# Swapping side chains on a minibinder for a DUF7674 protein

The target is a DUF7674 domain-containing protein from Sphingobacterium.

Target sequence: MKIIHKSDLLPLISAEIPEVSEEVNRLSSRENIAGAIQIVVTFMKDMLQHHNLPRVRWSMMFMGWLYGRSDAAVKEIIENLFVRSFNGMKRICNPQEWQSVETKIPYSLRSVYIRQLSSL

Starting minibinder, 72 residues: MSSERQREIEEAAEQLLEIYEASGGPFPNPEVSRAFSELYKALIAEGDPSTANQIFERFLEKLEEKGYYELQ

In silico complex, binder last:
């Protein structure tokens, strides 16, 4: 599939991040992508708290891939929930950890993050 | 770092690459995700999360060497 729509998102997240698949599958609507993205954010913060930087980076690569192939509605939700959470992730990290994670954020997501920091 | 530790890192990263290749390539790739999660849990139980990080770094390097992934 070249373009990812709302109905595609939950199965992709469940497949790529098996640690959260049961939680994602318990969402009452397959189109509750806001709920699914919040579950991913919580997962990544949990991984950061356990210093599992590689898992965070792999999940970040997946989210960049997902963002690049998503329609506008899904992109907007990723921007407003996932990318907006980066400040929270940064606060969990020591400076060296954040540098490691930040330098590997896919460019498309990093561009959104920088725009959000500037508040226009 | 000892030669034995370096060889262990290389071997584990090669195993992750083999799983990646058997799974058919880029995202979604849940077999790699599961394999790494299991490896990480085992290394944490041994008190060695640093080795897990090194294995994953080496795995990403192998992906780049093969042309499967480019960091941006």
């Amino acid at each position: 599939m070249k373009i990812i729509h709302k109905s595609d998102l939950l199965p992709l997240i469940s497949a790529e991040i098996p640690e959260v698949s049961e939680e994602v599958n318990r969402l009452s609507s397959r189109e509750n992508i806001a709920g699914a993205i919040q579950i991913v954010v919580t997962f990544m913060k949990d991984m950061l708290q356990h210093h599992n930087l590689p898992r965070v980076r792999w999940s970040m690569m997946f989210m960049g891939w997902l963002y690049g192939r998503s329609d506008a509605a899904v992109k907007e939700i990723i921007e407003n929930l996932f990318v907006r959470s980066f400040n929270g992730m940064k606060r969990i990290c020591n400076p060296q950890e954040w540098q490691s994670v930040e330098t590997k954020i896919p460019y498309s997501l990093r561009s959104v993050y920088i725009r959000q920091l500037s508040s226009l | 770092m000892s030669s034995e530790r370096q060889r262990e890192i290389e071997e584990a990263a090669e195993q992750l690459l083999e799983i990646y290749e058997a799974s058919g390539g880029p995202f979604p790739n849940p077999e790699v995700s599961r394999a790494f999660s299991e490896l990480y849990k085992a290394l944490i139980a041994e008190g060695d999360p640093s080795t897990a990080n090194q294995i994953f770094e080496r795995f990403l390097e192998k992906l780049e060497e093969k042309g499967y992934y480019e960091l941006q």

All structures and effects described here come from computed models of the interface, not from measurements.

## 1. Binder position 60

For p.Leu60Tyr, the model expects binding to rise sharply. In helix 3, leucine rests against target Met61. Tyrosine instead lies against target Pro54, Arg57 and Trp58 and hydrogen-bonds to the backbone of Pro54 and Trp58. A ring with a polar tip seems to suit this site, although the whole binder also shifts. This variant becomes the current lead.

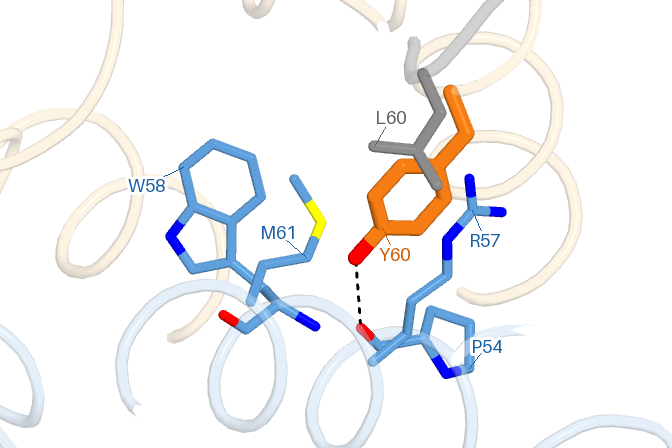
The p.Leu60Tyr swap, with the old side chain gray, the new one orange, and target Pro54, Arg57, Trp58 and Met61 blue. The close-ups each come from a single predicted structure, whose polar contacts are dashed; some don't hold up in repeat predictions, and the text doesn't count them.

## 2. Binder position 27

Scoring p.Phe27Met suggests essentially unchanged binding. Flexible, nonpolar methionine covers the same target patch as this loop's phenylalanine (Trp58, Met61, Phe62 and Trp65) and adds a backbone hydrogen bond to Trp65. A ring appears unnecessary here. The current lead stays.

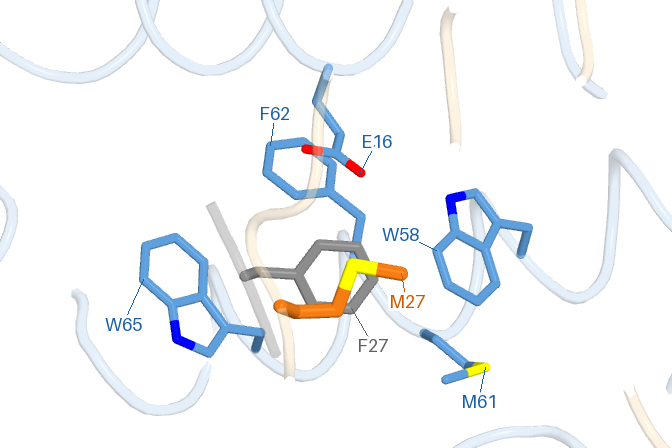
The p.Phe27Met swap beside target Trp58, Met61, Phe62 and Trp65.

## 3. Binder position 60

Affinity annotation (p.Tyr60Asn): a large predicted decline from the current lead. Asparagine only grazes target Met61, giving up tyrosine's packing and its hydrogen bonds to the target backbone. It is probably too short to fill the site, and a new salt bridge from binder Glu57 to target Arg57 does not compensate.

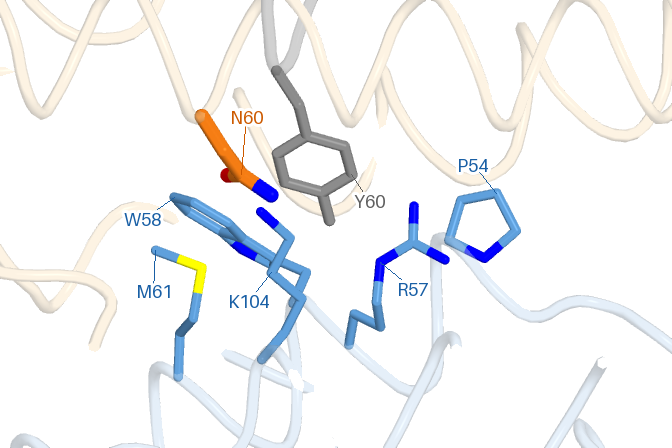
The p.Tyr60Asn swap near target Pro54, Arg57, Trp58 and Met61.

## 4. Binder positions 27 and 60

The way I see it, p.Phe27Gln with p.Tyr60Leu is a predicted loss for binding. Glutamine keeps target Trp58 and Phe62 and makes a backbone hydrogen bond to Trp65, but no longer packs against Met61 or Trp65. Leucine retains target Pro54 and Trp58 but has no hydroxyl for hydrogen bonding. Either swap could be responsible, and neither is kept.

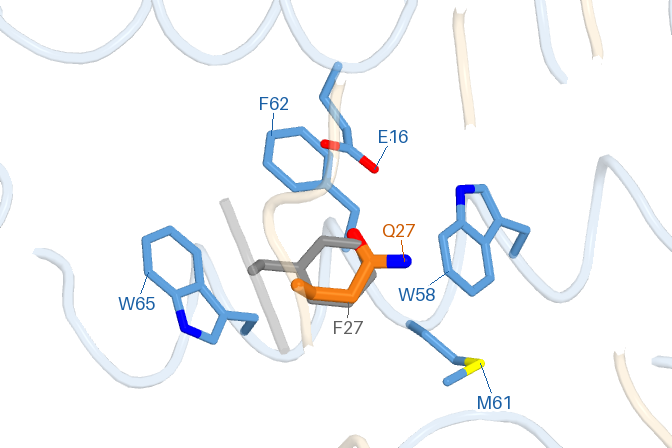
The p.Phe27Gln swap among target Trp58, Met61, Phe62 and Trp65.

## 5. Binder positions 40 and 60

Once the variant combining p.Tyr40Phe and p.Tyr60Phe is considered, binding is expected to decrease relative to the current lead. Each swap removes a hydroxyl. In helix 2, binder Phe40 still touches target Asn52. Binder Phe60 preserves tyrosine's packing and adds target Met61, but the hydrogen bonds to the target backbone disappear. That is a plausible cause, though the pairing prevents a firm assignment.

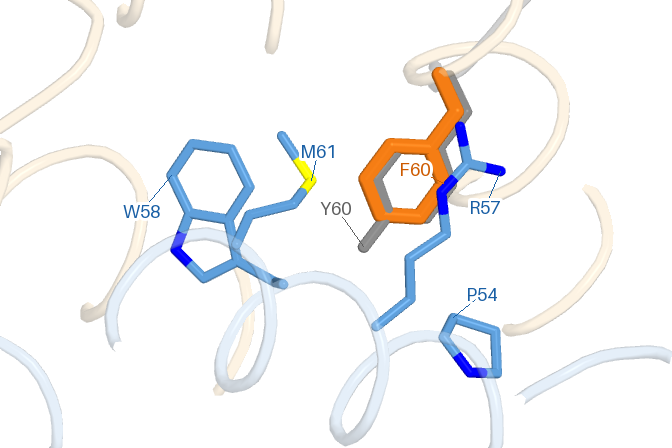
The p.Tyr60Phe swap beside target Pro54, Arg57, Trp58 and Met61.

## 6. Binder positions 33 and 53

For p.Ser33Leu with p.Asn53Tyr, the model expects binding to fall steeply, and it cannot place the binder reliably. In the current lead, binder Ser33 in helix 2 hydrogen-bonds to target Trp58 and the Glu16 backbone, while binder Asn53 in helix 3 bonds to the target His51 backbone. Bulkier replacements may crowd these polar sites, but there are no trustworthy new contacts to check.

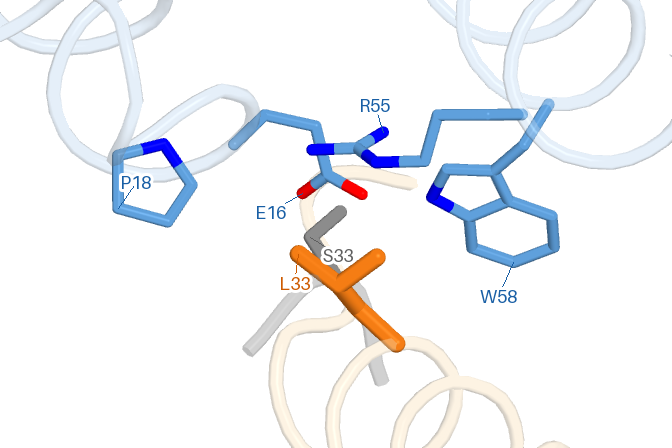
The p.Ser33Leu swap near target Glu16, Pro18, Arg55 and Trp58.

## 7. Binder positions 27 and 60

Scoring p.Phe27Tyr with p.Tyr60Glu suggests much poorer binding. Binder Tyr27 covers the same nonpolar patch as phenylalanine. Binder Glu60 forms a salt bridge with target Arg57 but loses tyrosine's packing and hydrogen bonds. Position 60 is the likelier culprit, suggesting that charge pairing is a poor substitute for filling this site.

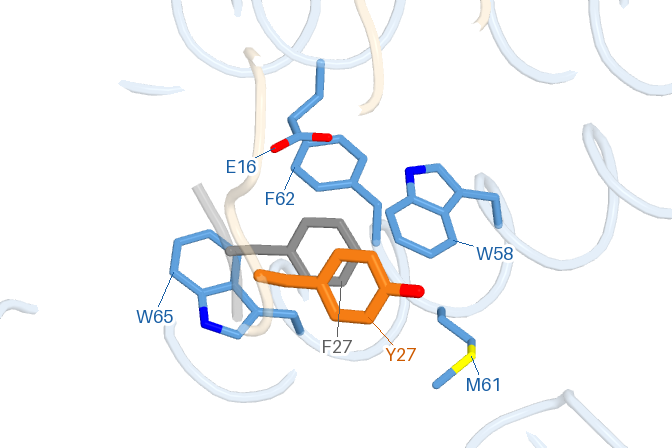
The p.Phe27Tyr swap beside target Trp58, Met61, Phe62 and Trp65.

## 8. Binder positions 30, 36 and 56

Affinity annotation (p.Pro30Leu, p.Phe36Ile, p.Phe56Tyr): a large predicted decline, with no dependable docked arrangement. In the current lead, binder Pro30 meets target Ala15 and Glu16, binder Phe36 meets target Arg55 and Trp58, and binder Phe56 meets target Pro54. Removing a rigid proline near the start of helix 2 might unsettle the preceding loop, but no swap can be singled out.

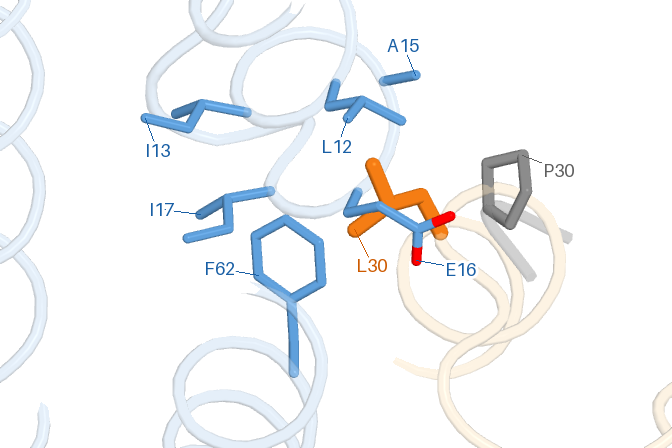
The p.Pro30Leu swap, with the variant overlaid on the earlier design's pose, near target Leu12, Ala15 and Glu16.

## 9. Binder positions 27, 56 and 71

As I read it, combining p.Phe27Gln, p.Phe56Val and p.Leu71Pro is a predicted gain for binding. Glutamine packs against target Trp58, Met61 and Phe62, and its amide allows hydrogen bonds to target Glu16 and the Trp58 backbone that phenylalanine cannot offer. The smaller valine in helix 3 still reaches target Pro54. Proline, in the tail, gives up leucine's contact with target Met61.

Glutamine also appears in variant 4, there without Tyr60, so its effect may depend on context. The credit is shared, and all three swaps enter the current lead.

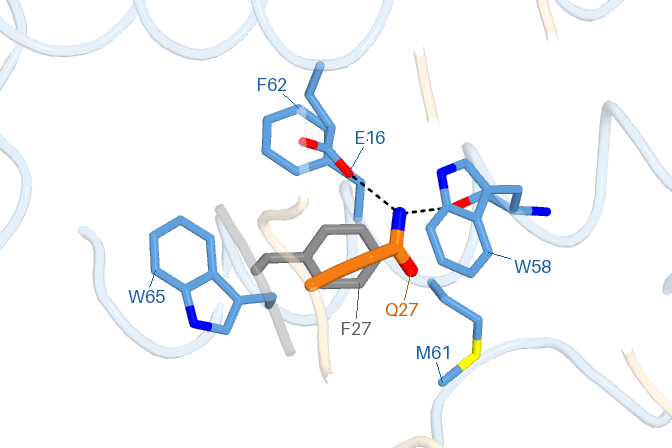
The p.Phe27Gln swap among target Glu16, Trp58, Met61 and Phe62.

## 10. Binder positions 36 and 72

With p.Phe36Ile and p.Gln72Asn in place, binding is expected to increase over the current lead. Isoleucine keeps target Trp58 and releases Arg55. The terminal asparagine, much like glutamine, only brushes the target around Thr103 to Tyr107.

Elsewhere, binder Ser37 gains a hydrogen bond to target Glu19, and binder Tyr40 gains one to the target Arg55 backbone, while binder Gln27 loses its bond to target Glu16. A smaller residue 36 may let helix 2 settle better, though it is not tested alone. Both swaps join the current lead.

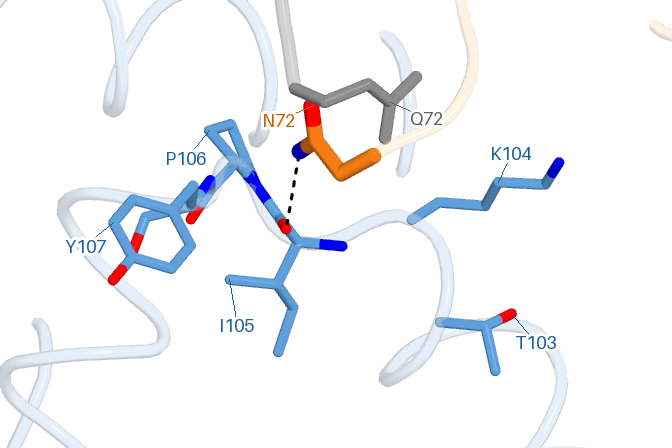
The p.Gln72Asn swap near target Thr103, Ile105, Pro106 and Tyr107.

## 11. Binder positions 49 and 70

For p.Pro49Met with p.Glu70Lys, the model expects binding to fall. In helix 3, proline skims target Asn52, whereas the longer methionine reaches target His50. Binder residue 70 has no stable target contact with either charge. The contacts do not explain this decline, and the current lead stays.

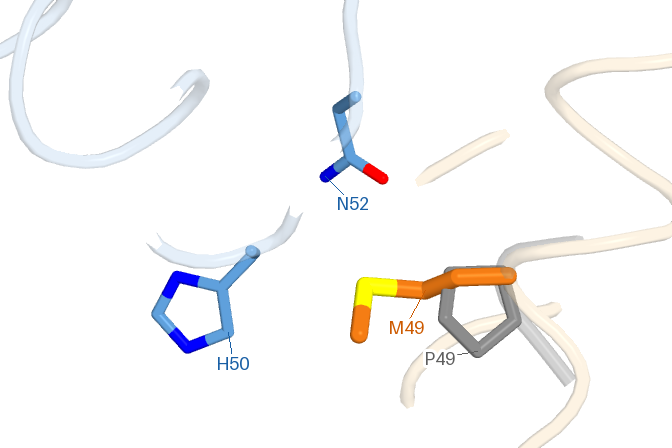
The p.Pro49Met swap near target His50 and Asn52.

## 12. Binder positions 37 and 46

Scoring p.Ser37Val with p.Glu46Ala suggests poorer binding. Valine preserves serine's packing against target Pro18 and Glu19 but cannot hydrogen-bond to the Glu19 carboxylate. Binder Asn53 also loses its bond to target Asn52. Since binder residue 46 makes no lasting target contact before or after, the missing serine hydroxyl is the more direct suspect.

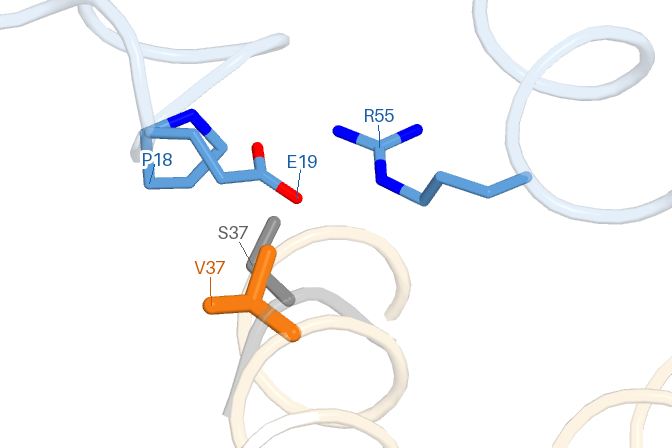
The p.Ser37Val swap beside target Pro18, Glu19 and Arg55.

## 13. Binder positions 37 and 69

Affinity annotation (p.Ser37Val, p.Tyr69Ile): a predicted decline from the current lead. The hydrogen bonds to target Glu19 and Asn52 vanish again. In the tail, isoleucine only grazes target Arg57 and Met61, where tyrosine lies against both. A repeated decline with a different partner strengthens the case against valine at 37 without proving it.

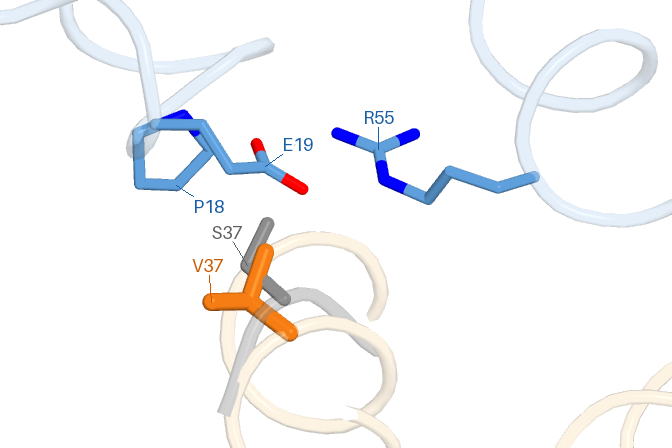
The p.Ser37Val swap near target Pro18 and Glu19.

## 14. Binder positions 60 and 69

The way I see it, p.Tyr60Leu with p.Tyr69Ile is a non-event for predicted binding. Leucine keeps target Pro54 and Arg57 but loses Trp58 and the hydrogen bonds. Isoleucine keeps target Met61 and drops Arg57. New contacts may compensate, including binder Tyr20 against target Trp58 and a backbone hydrogen bond from binder Gln27 to target Trp65. Tyr60 thus seems replaceable in some settings, but the current lead stays.

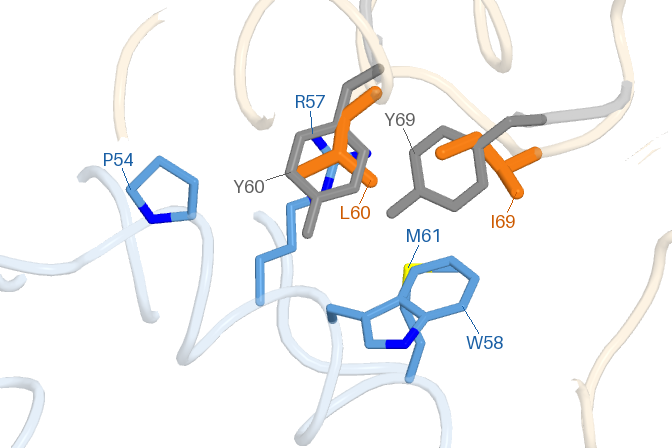
The p.Tyr60Leu and p.Tyr69Ile swaps beside target Pro54, Arg57, Trp58 and Met61.

## 15. Binder positions 49 and 60

Once p.Pro49Met is paired with p.Tyr60Leu, binding is expected to decrease. Methionine packs against target His50 and Asn52, while leucine again loses Trp58 and tyrosine's hydrogen bonds. Binder Gln27 also loses its bond to the target Trp58 backbone. Both Met49 variants decline, so its extra reach shows no sign of paying off.

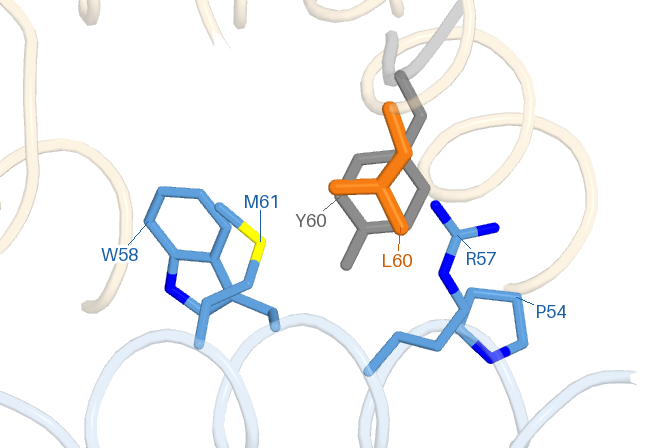
The p.Tyr60Leu swap near target Pro54, Arg57, Trp58 and Met61.

## 16. Binder positions 37, 40 and 69

For p.Ser37His, p.Tyr40Val and p.Tyr69Asp together, the model expects binding to fall sharply. Histidine preserves serine's contacts, including the hydrogen bond to target Glu19. Valine loses tyrosine's packing and hydrogen bond at target Arg55 and scarcely reaches Asn52. Aspartate abandons target Arg57 and Met61. Shortening both tyrosines is the likelier cause, though histidine is not cleared.

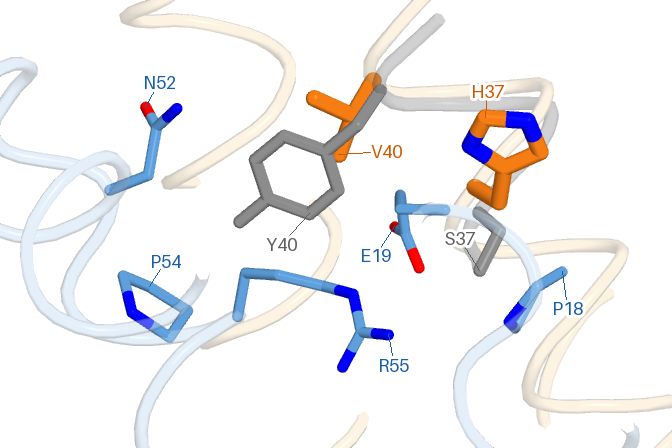
The p.Ser37His and p.Tyr40Val swaps near target Pro18, Glu19, Asn52 and Arg55.

## What this target wants from a binder

The best design is variant 10, which has a confidently modelled interface and is predicted to bind far better than the start. It carries p.Phe27Gln, p.Phe36Ile, p.Phe56Val, p.Leu60Tyr, p.Leu71Pro and p.Gln72Asn.

Final sequence: MSSERQREIEEAAEQLLEIYEASGGPQPNPEVSRAISELYKALIAEGDPSTANQIVERFYEKLEEKGYYEPN

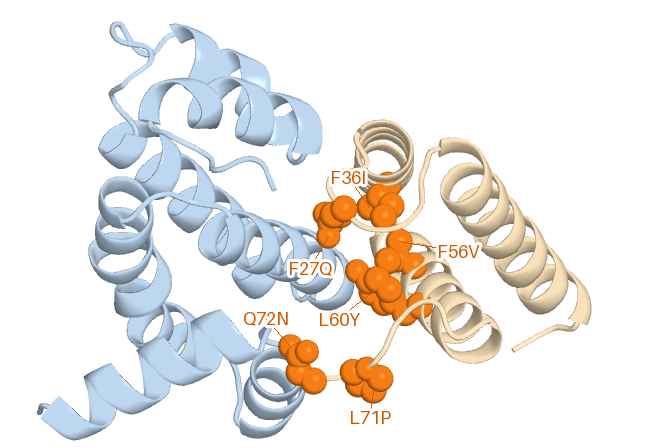
The final complex, with the target pale blue, the binder pale orange and side chains that differ from the start as orange spheres.

The predictions favor surrounding target Trp58, here with binder Gln27, Val32, Ser33, Ile36, Phe59 and Tyr60. The clearest preference is tyrosine at binder position 60, which combines packing with hydrogen bonds to the target backbone. Binder position 27 accepts phenylalanine or methionine and, in the right company, glutamine. Compact nonpolar residues suffice at binder positions 36 and 56.

Around this core, the predictions favor small hydrogen-bonding residues: binder Ser33 facing target Glu16 and Trp58, binder Ser37 facing target Glu19, and binder Asn53 facing target His51 and Asn52. They also favor keeping binder Tyr40 against target Arg55 and, less firmly, binder Tyr69 against target Arg57 and Met61.

On the binder, they argue against asparagine at 60 and, from combined swaps only, against glutamate at 60, valine at 37, replacing proline at 30 or 49, enlarging 33 and 53 together, and shortening 40 and 69 together.